Scientist: The target is large ribosomal subunit protein bL21: MSYAVIVTGGKQYKVAPGEYLKIEKLEIATGESVTFDRVLLVANGDDVNIGAPVVAGATVVAEVISQGRHDKVRIIKFRRRKHHMKRMGHRQWYTEIKITGIQA

The starting nanobody, numbered sequentially, is: QVQLQESGGGLVQAGGSLRLSCTTSGFTSDDYLLSWFRQAPGEEREFVGAILTKTGSTYYADSVKGRFTISRDNAKNTFYLQMNSLKTEDTAVYYCAALDLSQKSSSDEPLSEYWGQGTQVTVSS

Colleague: All structures and binding outcomes here are computed predictions, not assay results.

Scientist: The first mutant changes binder leucine 52 to tyrosine and aspartate 108 to glutamate. Leu52, in CDR2, grazes target Val48; Asp108, in CDR3, hydrogen-bonds to target His70. Does it attach better?

Colleague: No, it is predicted to attach about as before, so the starting design remains the baseline. The pose shifts, with Tyr52 against target Ile50 and Glu108 lacking a steady partner.

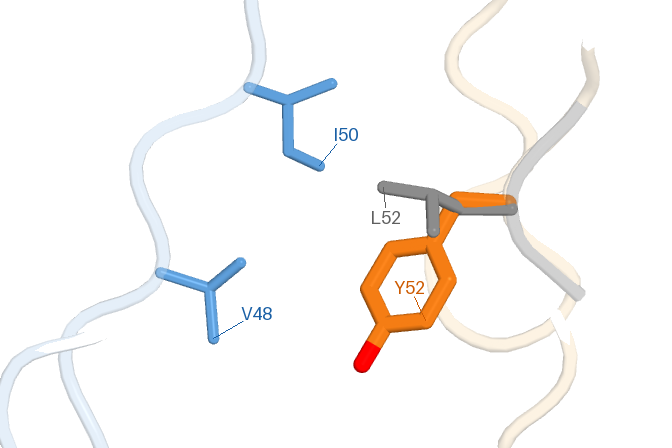
Leucine 52 to tyrosine near target Val48 and Ile50, with the old side chain gray, the new orange and target residues blue. In every panel, a dashed line is a polar contact in that particular model; the text goes by what most predictions agree on, which may be fewer bonds.

Scientist: CDR3's Ser107 brushes target Lys22. What does serine 107 to tyrosine do?

Colleague: It leaves predicted binding essentially unchanged. Tyr107 reaches target Lys11, Lys22, Ile23, His70 and Tyr94, so added contacts need not bring a gain.

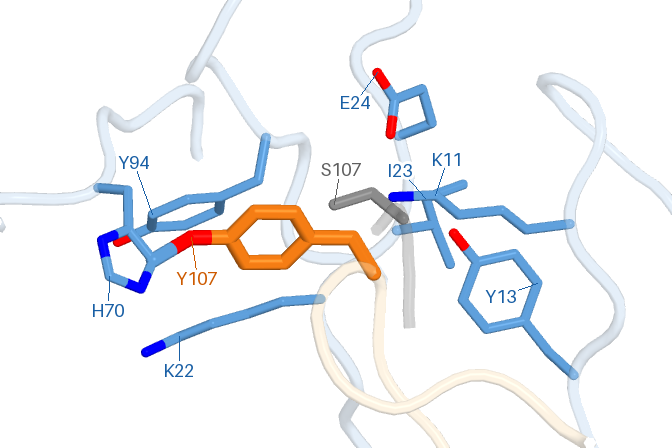
Serine 107 to tyrosine, with target Lys22, Ile23, His70 and Tyr94.

Scientist: CDR3's Pro110 rests against target Lys11 and Tyr13. Should proline 110 to tyrosine increase affinity?

Colleague: No real change is expected. Tyr110 only skims target Tyr13 and Lys22, and the binder shifts, trading some framework contacts for others.

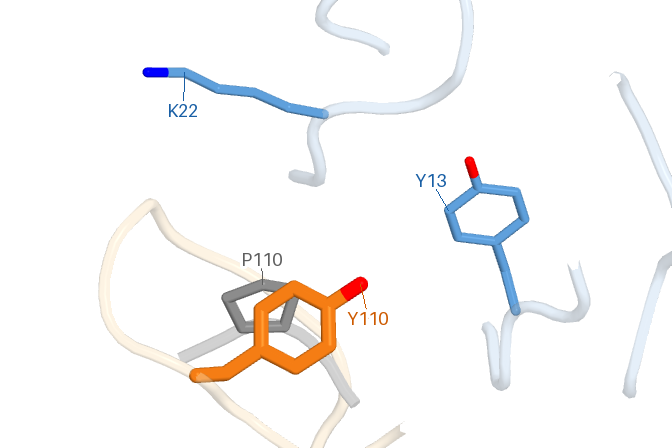
Proline 110 to tyrosine, with target Tyr13 and Lys22.

Scientist: CDR2's Ser57 has no steady target contact. Does serine 57 to lysine reduce affinity?

Colleague: No, predicted affinity rises greatly, making this the baseline. Lys57 forms a salt bridge with target Asp47, while binder Tyr59 gains a hydrogen bond to target Val48's backbone. Pairing opposite charges plausibly anchors CDR2.

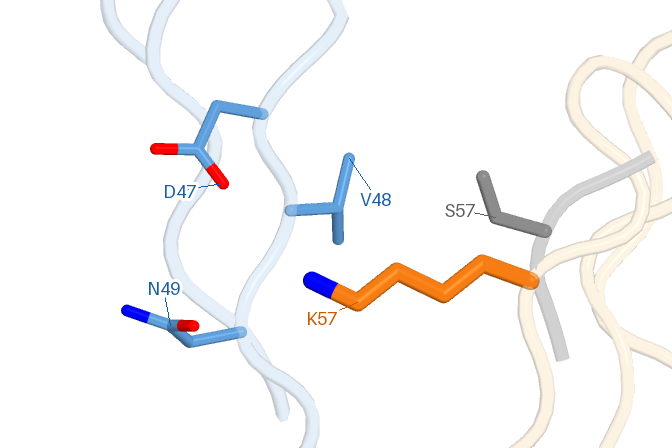
Serine 57 to lysine, with target Asp47, Val48 and Asn49.

Scientist: Nearby, binder Thr55 grazes target Asp46. Would threonine 55 to arginine lose grip?

Colleague: Yes, the modelled grip loosens. Arg55 forms a salt bridge with Asp46, but the pose shifts and binder Tyr59 loses its bond to target Val48. The rearrangement may cost more than the charge pair provides.

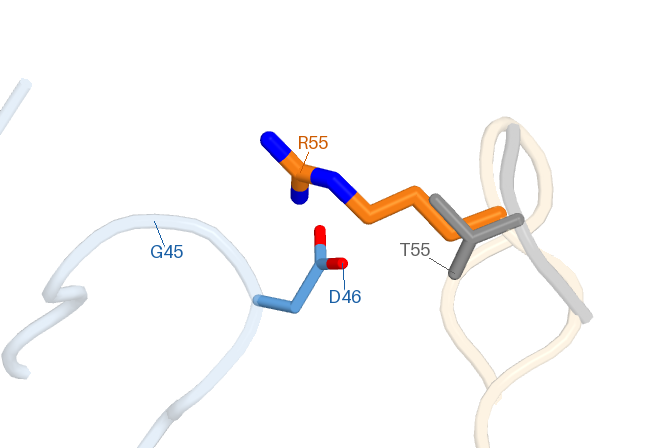
Threonine 55 to arginine, with target Gly45 and Asp46.

Scientist: CDR3's Ser106 pairs backbones with target Lys14 and hydrogen-bonds to target Glu19. Would serine 106 to glycine hurt the grip?

Colleague: No, it improves the predicted grip and joins the baseline. Gly106 keeps the pairing and bonds to Glu19 through its backbone. Having no side chain may let the loop settle closer.

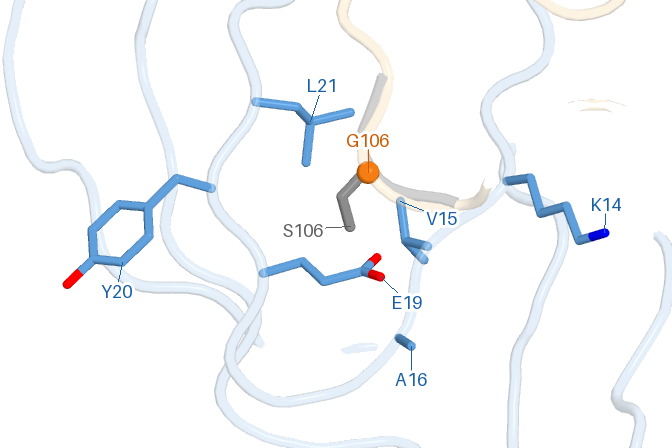
Serine 106 to glycine, with target Lys14 and Glu19.

Scientist: Now take threonine 55 to serine with glutamate 113 to glutamine. Binder Thr55 brushes target Asp46, and CDR3's Glu113 brushes target Gln12. Does this mutant attach better?

Colleague: No, it is predicted to attach far less well. Ser55 has no steady contact, Gln113 bonds to Gln12's backbone, and the pose shifts. Neither substitution can be blamed alone.

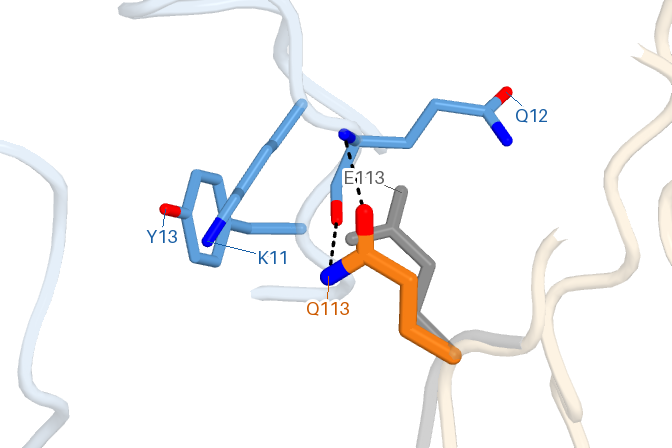
Glutamate 113 to glutamine, with target Lys11, Gln12 and Tyr13.

Scientist: At that same light contact, what does glutamate 113 to serine do by itself?

Colleague: It severely impairs predicted binding. Ser113 hydrogen-bonds to target Gln12, but the binder moves and its Leu33 leaves target Ile50. The negative charge may help maintain the pose.

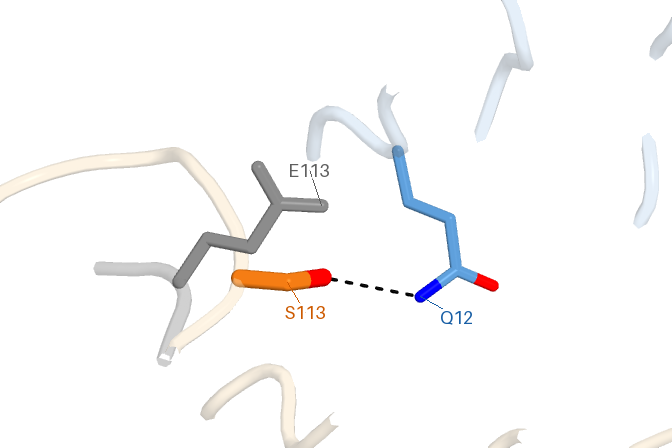
Glutamate 113 to serine, with target Gln12.

Scientist: Binder Asp108 now lies against target Lys22 and bonds to its backbone. Should aspartate 108 to arginine increase affinity?

Colleague: No, a decrease is expected. Arg108 puts a positive charge beside Lys22, probably replacing attraction with repulsion.

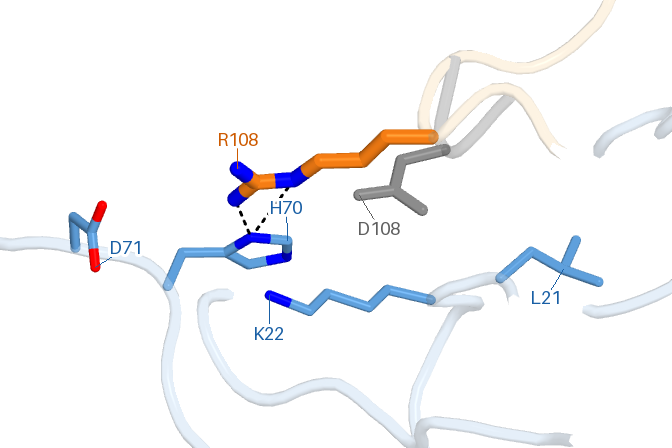
Aspartate 108 to arginine, with target Lys22, His70 and Asp71.

Scientist: CDR2's Lys54 has no stable target partner. Does lysine 54 to arginine reduce affinity?

Colleague: No, computed affinity seems steady. Arg54 keeps the charge and likewise finds no partner.

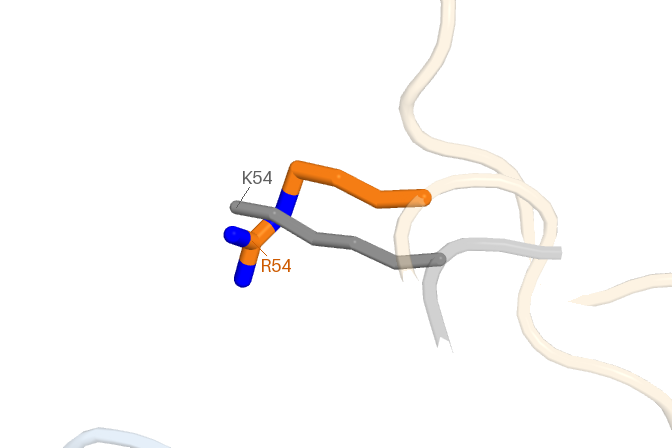
Lysine 54 to arginine, with no target residue close enough to draw.

Scientist: In CDR3, Lys104 skims target Lys14, and Ser112 makes no lasting contact. Would lysine 104 to glutamate with serine 112 to lysine lose grip?

Colleague: No, the modelled grip tightens, and both enter the baseline. Their contacts are unchanged and don't explain it. Glu104 might ease repulsion from Lys14, but its contribution isn't isolated.

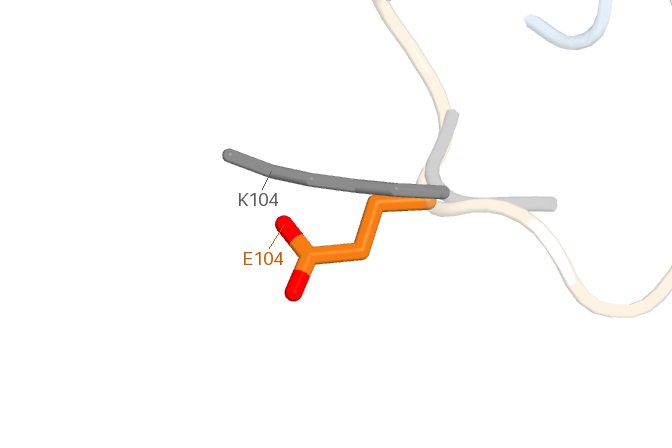
Lysine 104 to glutamate, with no target residue close enough to draw.

Scientist: CDR3's Gln103 bonds to target Lys14 through its own backbone. Would glutamine 103 to tryptophan hurt the grip?

Colleague: Yes, predicted binding weakens sharply. Trp103 keeps that bond, so the contacts offer no explanation. Perhaps the loop accommodates the bulky ring poorly.

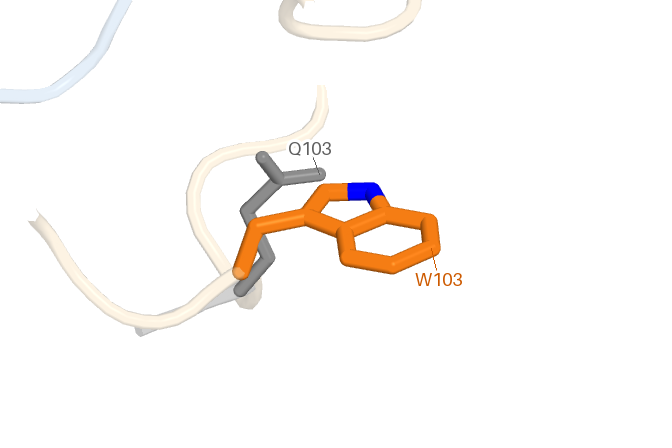
Glutamine 103 to tryptophan, with no target residue close enough to draw.

Scientist: Binder Glu113 still grazes target Gln12. After glutamate 113 to aspartate, does the binder attach better?

Colleague: No, about as before in the prediction. Asp113 hydrogen-bonds to Gln12, as serine does, which suggests that keeping the charge matters more than making that bond.

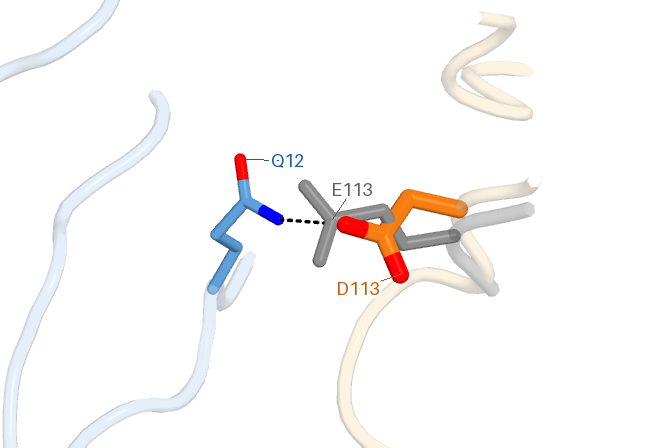
Glutamate 113 to aspartate, with target Gln12.

Scientist: CDR2's Tyr59 bonds to target Val48's backbone and leans on target Ile50; binder Asp108 holds target Lys22. What does tyrosine 59 to phenylalanine with aspartate 108 to glutamine do?

Colleague: It impairs modelled binding. Phe59 touches target Asn49 and Ile50 but lacks the bonding hydroxyl. Gln108 bonds to the backbone of target Tyr20 and Lys22 but lacks the charge. Either loss could be responsible.

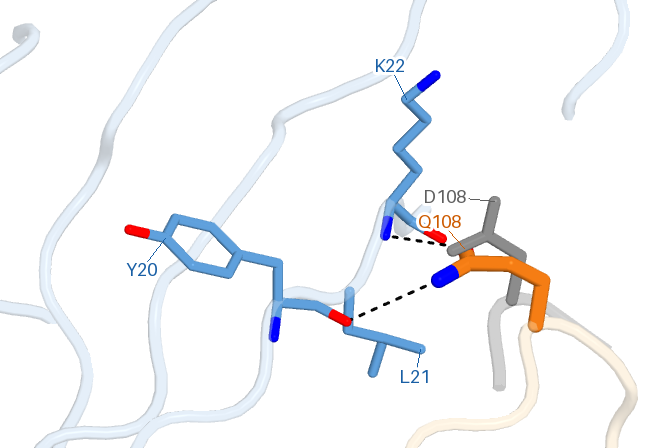
Aspartate 108 to glutamine, with target Tyr20, Leu21 and Lys22.

Scientist: Binder Gln103 and Gly106 both bond to target Lys14, and Gly106 also to target Glu19. Should glutamine 103 to arginine with glycine 106 to serine increase affinity?

Colleague: No, a large decrease is expected. Arg103 keeps its backbone bond, while Ser106 loses its bonds and merely brushes target Tyr20. Undoing the glycine probably contributes, and Lys14 may also repel the arginine.

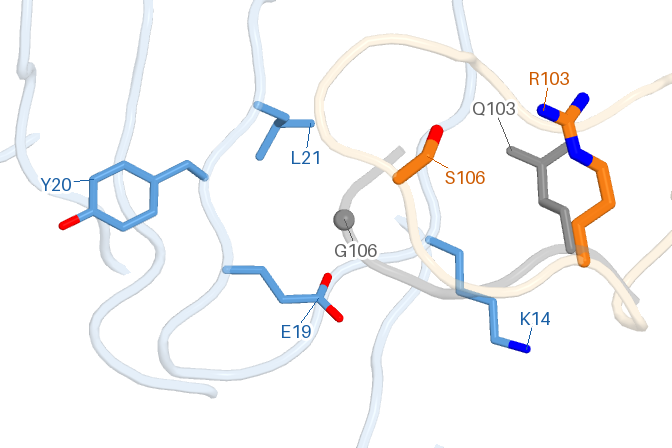
Glycine 106 to serine and glutamine 103 to arginine, with target Lys14, Glu19 and Tyr20.

Scientist: Binder Leu52 now nestles against target Val48 and Ile50. Does leucine 52 to tryptophan reduce affinity?

Colleague: No, predicted affinity holds about level, and the baseline stays. Trp52 covers target Asp46, Asp47 and Val48, but binder Tyr59 loses its bond to Val48, possibly cancelling any benefit.

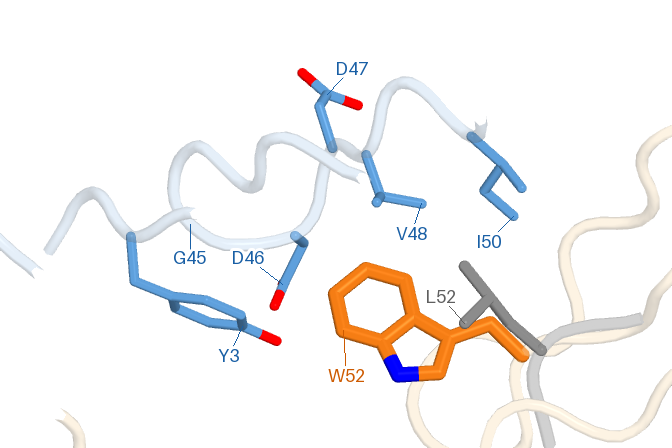
Leucine 52 to tryptophan, with target Asp46, Asp47, Val48 and Ile50.

Scientist: Which design is best overall?

Colleague: The one combining serine 57 to lysine, lysine 104 to glutamate, serine 106 to glycine and serine 112 to lysine. It is predicted to bind far better than the start, with a confidently modelled interface: QVQLQESGGGLVQAGGSLRLSCTTSGFTSDDYLLSWFRQAPGEEREFVGAILTKTGKTYYADSVKGRFTISRDNAKNTFYLQMNSLKTEDTAVYYCAALDLSQESGSDEPLKEYWGQGTQVTVSS

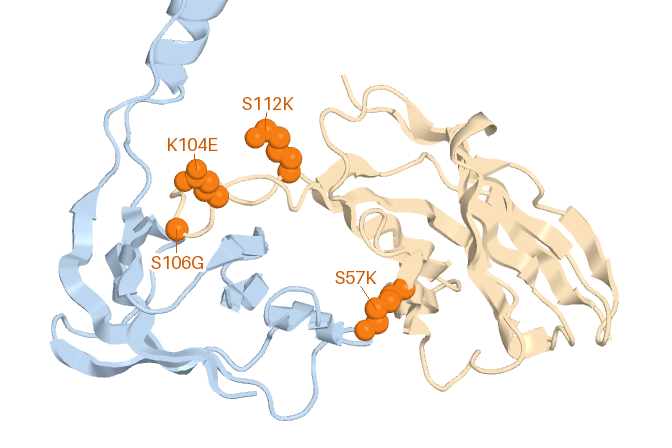
The final complex, with the target pale blue, the binder pale orange and side chains that differ from the start as orange spheres.

Scientist: What does this target want from a binder?

Colleague: The predictions favor a CDR3 whose backbone bonds to the target strand carrying Gln12 and Lys14. That loop does best with glycine at 106 and aspartate at 108 beside target Lys22, while its Leu101, Pro110 and Leu111 supply nonpolar packing. Binder Glu104 and Lys112 are favored as a pair.

At a second patch, binder Leu33, Phe47, Leu52 and Tyr59 cover the hydrophobic target residues Val48, Ile50, Ala52 and Pro53. Lysine at binder position 57 brings the largest predicted gain, although its salt bridge to target Asp47 is not among the final model's steady contacts.

The predictions also favor an acidic side chain at binder position 113. They argue against arginine at 55 or 108 and tryptophan at 103, and show no clear reward for larger aromatic rings at 52, 107 or 110.